# Exploring a minibinder against a fimbrial protein

The target is a fimbrial protein from Enterobacterales. Its binding site runs between two of its strands, where a 66-residue minibinder lays a strand of its own, flanked by two helices.

Target sequence: MKMNKLAVALVMTMGIASAAANAAGTVGGNGVIKFNGSIVDAACSIAPNNSDQTIDLGSIAIKALKDGAKSTPSDFHIKLTGCDVSGGAAPKASITFNGTSAKGSSNLLGIVSSTASGVGVGITDANGKDFELGKETEVKTLIQGDNSLDFAAYVQATGASGSAITAGDFTSQTDFVITYN

Starting binder: SFEAMDRESDRRMARLKAKAAKEKKKKKGKKHEFGRIDLVALSPEGRAEHERLRRKRKERRARKAQ

Backbone model:
Amino acid sequence: MKMNKLAVALVMTMGIASAAANAAGTVGGNGVIKFNGSIVDAACSIAPNNSDQTIDLGSIAIKALKDGAKSTPSDFHIKLTGCDVSGGAAPKASITFNGTSAKGSSNLLGIVSSTASGVGVGITDANGKDFELGKETEVKTLIQGDNSLDFAAYVQATGASGSAITAGDFTSQTDFVITYN
Amino acid sequence: SFEAMDRESDRRMARLKAKAAKEKKKKKGKKHEFGRIDLVALSPEGRAEHERLRRKRKERRARKAQ
């Protein structure tokens, strides 16, 4: 991001300083409200902001990952609204989590970082059972109305015992597909 | 980079949607919904940058939807 153009405008300051400061400060006079959504042919709708989430895994001490230990899990949910289960047998919701695997581990999501290495991100159900990436797994027998699909994410070392872990910021990402059966 | 990871996710999502469309045709009543989750461990500076990049993603997707 090049702030130098704005800074140059601010440096031209005396009689212009009020105008330059006002110009720099007045950009926010207009707002844009964007409404995004989709109409889907499914038993439920995914609640607003639940189809594109950011989950904070927190700060994880390297010591917490010793001997292949999992970090403290971070809970997350995918909320389903307006589920229609009328019409016989209660429908099931399954989920598939997809993504690029971490090097050295097929079920951990890889990370993107300039500094951190040696870890991946795993996803579990509410009971701590791991999801296999790319495998459709039944997670809920739906009820009429609102349902919640409940999960947790954790961090774990990807290499064999004694493999180096390097600290730092990182991001990981998964795509999910909900399948109604 | 996050942008590269995000583009790979876009490509993967397109493939998943194409597969789901075929399954819907072959298996009447089989229905799908899709999403994306970022999982992050970030300093405050990293979180601010991540939020900036997420806003760019949302703007890019909104322009394509027009």

Every structure and binding effect described here is computed, not measured. Each variant makes replacements in the reference, the best binder so far. Because these come in groups, explanations for individual replacements are inferences.

## 1. K24R, K30R, K58L

Q: Is predicted binding preserved in this variant?

A: Preserved and improved, making this the reference. Binder loop residue Arg30 keeps lysine's contact with target Thr179 and adds a salt bridge to Glu136 and a hydrogen bond to Asn181. These may outweigh position 24's lost salt bridge to target Asp41. Binder Leu58 rests against target Asp52.

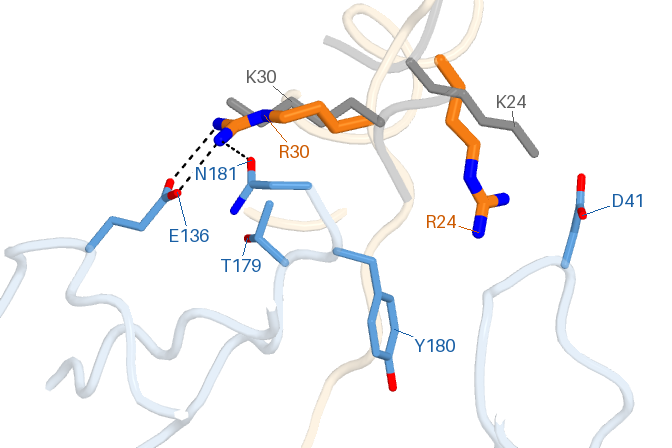
K30R and K24R near target Asp41, Glu136 and Asn181, with old side chains gray, new ones orange and target residues blue. Throughout, dashed lines are the polar contacts of just the one model drawn; the text follows the consensus of the predictions, so the two can differ.

## 2. E8N, H32Y, A41Y

Q: Do these replacements raise predicted binding?

A: They don't; they lower it. On the binder strand, Tyr41 gains contacts around target Ile60, but Tyr32 loses histidine's hydrogen bond to target Thr179, and neighboring binder Glu33 loses one to target Tyr180. The added packing apparently cannot compensate.

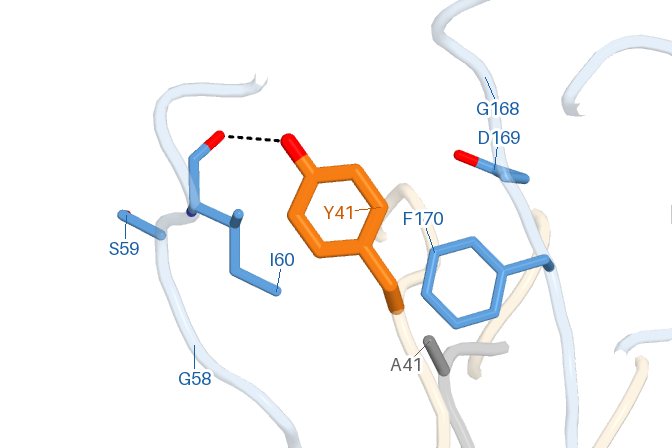
A41Y beside target Gly58, Ser59, Ile60 and Phe170.

## 3. D6N, E23D, L39F

Q: Do these replacements strengthen modelled binding?

A: Yes, and this becomes the reference. On the binder strand, Phe39 keeps leucine's contacts and also reaches target Phe76, Leu109, Ile123, Ala153 and Thr174. The ring probably fills this hydrophobic pocket better. Binder Asn6 retains the hydrogen bond to target Gln173, while position 23 has no lasting contact.

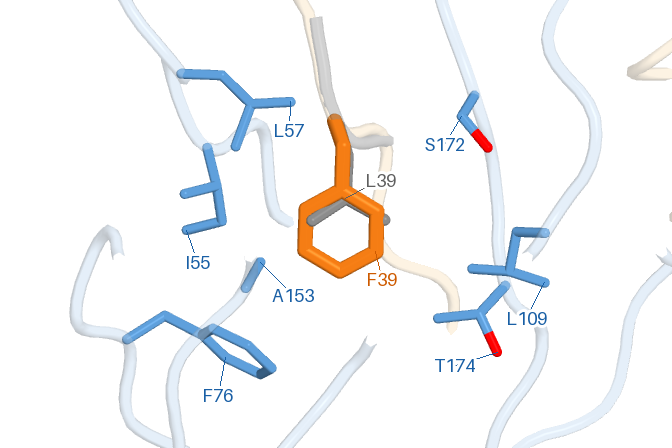
L39F among target Ile55, Leu57, Phe76 and Leu109.

## 4. F39Y, S43Y, R47N

Q: Is this variant a predicted gain, loss or neutral?

A: A large loss. The binder cannot be placed reliably, so its contacts are unknown. Burying a hydroxyl in the hydrophobic pocket may be costly, as may replacing binder Ser43, which hydrogen-bonds to target Asp169.

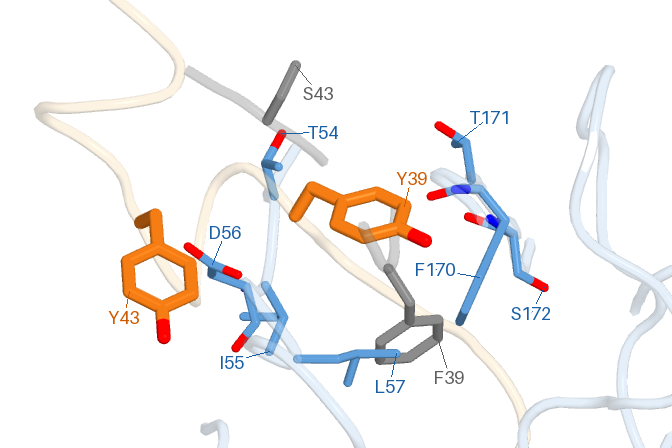
F39Y and S43Y laid onto the reference pose, near target Ile55, Leu57 and Phe170.

## 5. R30I, R36Y, R57K

Q: Does this variant preserve computed binding?

A: No, it is greatly reduced. Binder Ile30 gives up the links to target Glu136 and Asn181, and binder Tyr36 keeps its backbone pairing but loses the salt bridge to target Asp175. Position 57 still bridges to target Asp52, so the two lost charges are likelier causes.

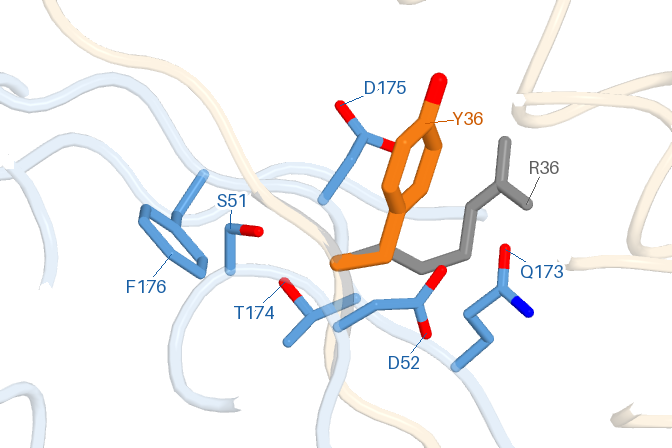
R36Y near target Ser51, Asp52 and Asp175.

## 6. H32P, E33Q, R47K

Q: Does predicted binding rise with these replacements?

A: It doesn't; it falls. Binder Pro32 scarcely reaches target Val177 and Thr179, and binder Lys31 loses its backbone hydrogen bond to target Tyr180. Proline probably distorts the strand. Binder Gln33 keeps most of glutamate's contacts, and Lys47 gains a salt bridge to target Asp56.

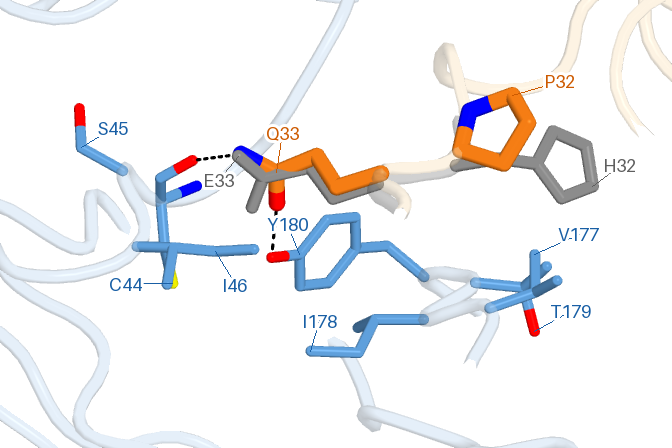
E33Q and H32P near target Ile46, Val177 and Tyr180.

## 7. M5E, H32Q, F39D

Q: Is this variant expected to bind more strongly?

A: No, far more weakly, and no dependable pose emerges. Binder Asp39 would bury a charge in the hydrophobic pocket, while Glu5 would put another where methionine meets target Val112. Both are plausibly unfavorable.

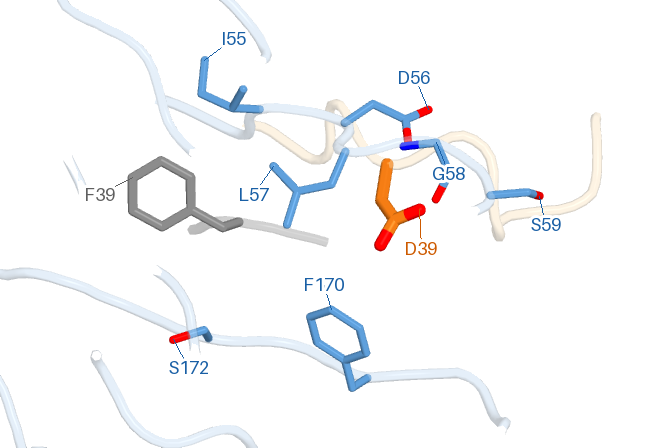
F39D laid onto the reference pose, near target Ile55, Leu57 and Ser172.

## 8. R12A, F34L, L42E

Q: Gain, loss or neutral for modelled binding?

A: A large loss. In the binder's first helix, Ala12 is too short to replace arginine's packing on target Asn98 and Gly99, and cannot bond to Thr100 or Asp175 as arginine does. Binder Leu34 also loosens contact with target Val177. Position 42's new hydrogen bond to target Thr171 seems insufficient.

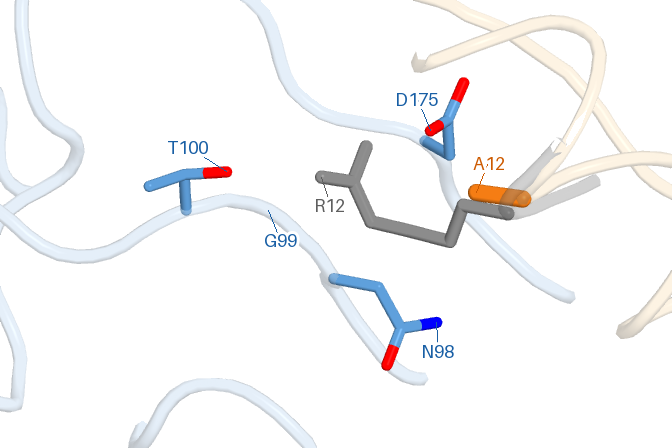
R12A near target Asn98, Gly99, Thr100 and Asp175.

## 9. F2R, F34Y, G35L

Q: Is predicted binding maintained here?

A: No, it drops sharply. The pose shifts, binder positions 2 and 34 lose steady contact, and Met5 loses most of its packing. Binder Leu35 inserts a side chain against target Ile46, Ser51 and Phe176, where glycine probably lets the strand sit closely.

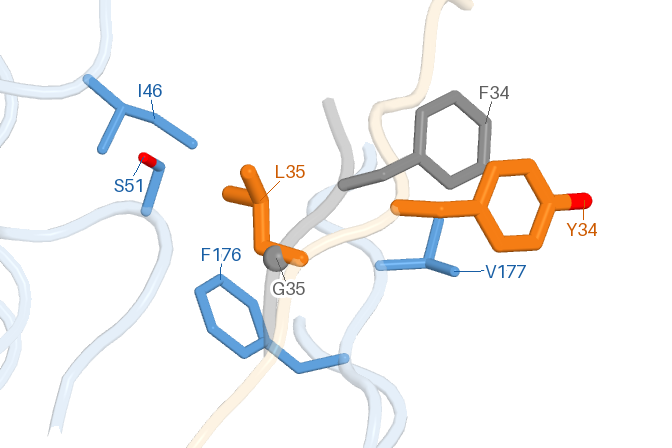
G35L and F34Y near target Ile46, Ser51, Phe176 and Val177.

## 10. S1L, S9N, A62T

Q: Does this variant raise computed binding?

A: It doesn't; it lowers it greatly. In the binder's first helix, Ser9 hydrogen-bonds to target Gln173 and Asp175, whereas Asn9 bonds only to Gln173. The larger side chain may fit this polar cluster poorly. Binder Leu1 adds packing around target Val112 without rescuing the variant.

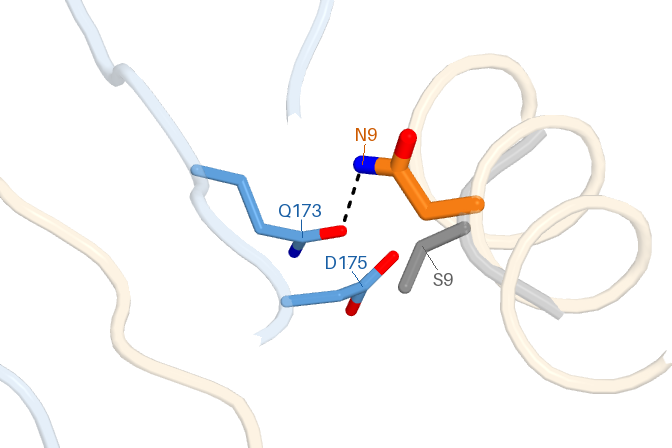
S9N beside target Gln173 and Asp175.

## 11. N6D, R30K, F39I

Q: Do these replacements strengthen predicted binding?

A: No, it gets weaker. Binder Ile39 remains hydrophobic but misses target Ile55, Phe76 and Leu109, suggesting that size and shape matter too. Binder Lys30 lacks arginine's links to target Glu136 and Asn181, which may share the blame.

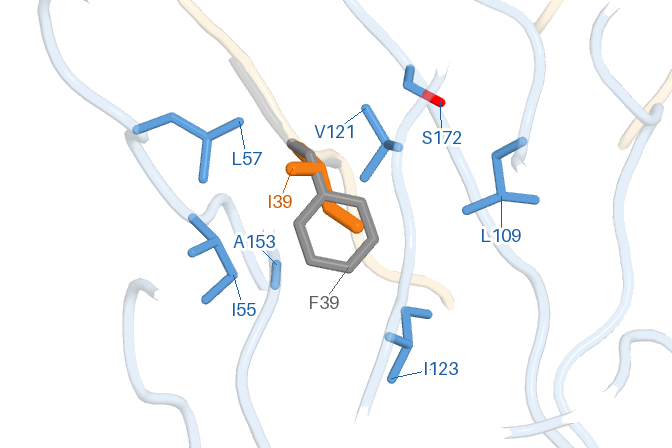
F39I among target Leu57, Val121, Ile123 and Ala153.

## 12. M5L, G35I, V40R

Q: Is the prediction gain, loss or neutral?

A: A large loss, with no trustworthy placement of the binder. Its Ile35 may crowd the space that suits glycine, and Arg40 puts a long, charged chain where valine nestles against target Thr54, Asp56 and Thr171.

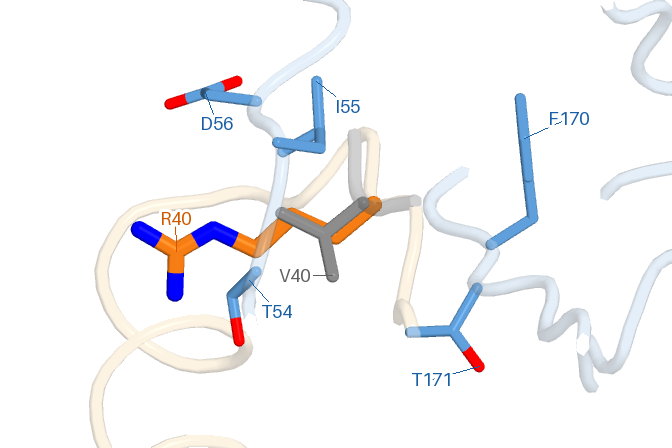
V40R laid out beside target Thr54, Asp56 and Thr171.

## 13. M13Y, K31V, R54N

Q: Is modelled binding preserved with these replacements?

A: No, it is much reduced. Binder Val31 and Asn54 lose salt bridges to target Asp41 and Asp52 respectively, and binder Tyr13 loses methionine's contact with target Asp175. Removing positive charges facing these acids is a plausible cost.

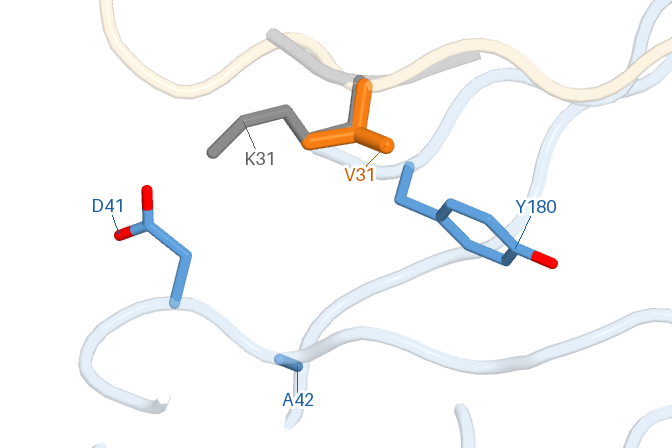
K31V near target Asp41, Ala42 and Tyr180.

## 14. K27N, K28P, R61E

Q: Do these replacements raise predicted binding?

A: They do, and this becomes the reference. The contacts do not explain why. Binder loop positions 27 and 28 have no steady target partner before or after, and Glu61 brings a like charge near target Asp52. Binder Lys31 does gain packing against target Tyr180, perhaps through a reshaped loop.

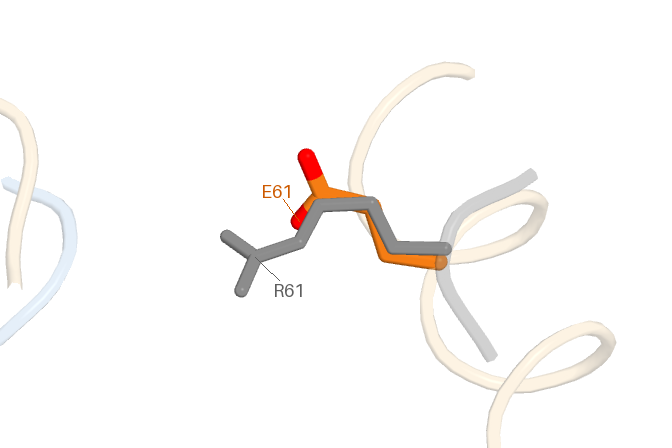
R61E, with no target residue close enough to be drawn.

## 15. S1W, V40G, L42H

Q: Does this variant strengthen computed binding?

A: No, it gets much weaker. Binder Gly40 keeps its backbone hydrogen bonds but loses valine's packing against target Thr54, Asp56 and Thr171, and may make the strand too flexible. New contacts from binder Trp1 and His42 apparently cannot compensate.

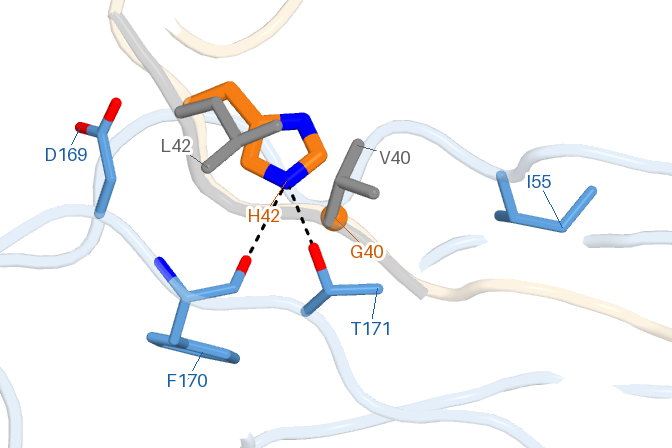
V40G and L42H near target Ile55, Asp169 and Thr171, with the reference laid onto the new pose.

## 16. N6D, R12W, H32P

Q: Gain, loss or neutral for predicted binding?

A: A large loss. Binder Trp12 touches only target Asn98, forfeiting the bonds to Thr100 and Asp175, so bulk seems no substitute for arginine's chemistry. Binder Pro32 again coincides with a lost backbone hydrogen bond to target Tyr180.

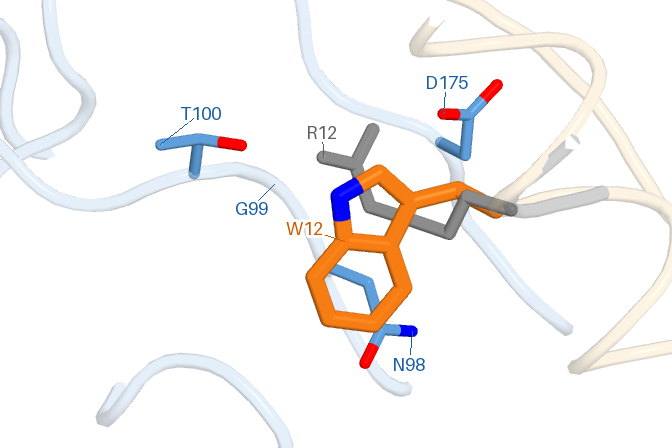
R12W near target Asn98, Thr100 and Asp175.

## 17. M5S, R12Q, R47Y

Q: Is binding expected to be preserved here?

A: No, it is reduced. Binder Gln12 only grazes target Gly99 and Asp175, suggesting that polarity alone is insufficient. Binder Ser5 loses methionine's packing, and Arg36 also loses its salt bridge to target Asp175.

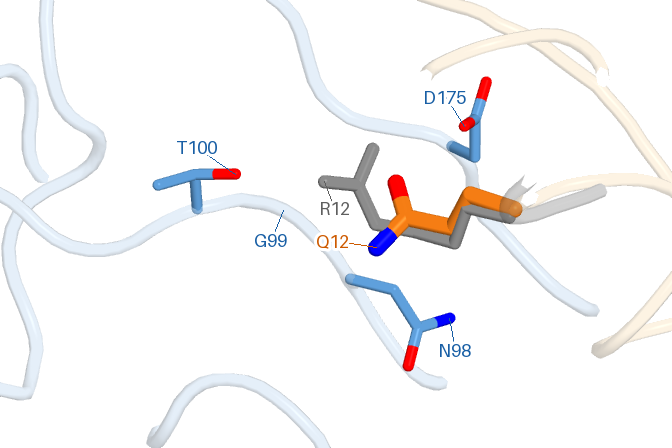
R12Q near target Gly99, Thr100 and Asp175.

## What this target wants

Variant 14 is the best overall, carrying forward the replacements of variants 1 and 3 alongside its own. It is predicted to bind far better than the start, with a confidently modelled interface.

Final binder: SFEAMNRESDRRMARLKAKAAKDRKKNPGRKHEFGRIDFVALSPEGRAEHERLRRKRLEREARKAQ

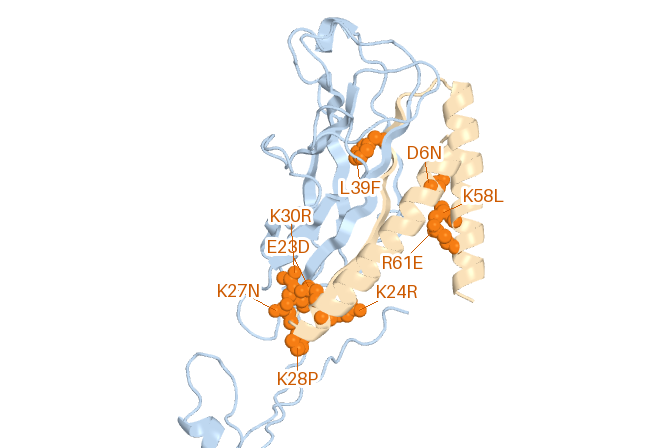
The final complex, with the target pale blue, the binder pale orange and side chains that differ from the start as orange spheres.

The predictions favor a regular binder strand from Lys31 to Ala41, paired with the target's backbone. Along it, they favor phenylalanine at 39 to fill the hydrophobic pocket, glycine at 35 for a close fit, valine at 40 for compact packing and histidine at 32.

Around that core, they favor binder Arg12, Arg36 and small, polar Ser9 facing target Asp175, binder Arg30 reaching target Glu136, and binder Arg54 facing target Asp52. Binder Met5 supplies hydrophobic packing from the first helix.

Although no replacement is tested alone, the predictions argue against polar or smaller residues at binder position 39, bulk at 35, proline at 32, glycine or arginine at 40, and removing the positive charges at 12, 30, 36 and 54.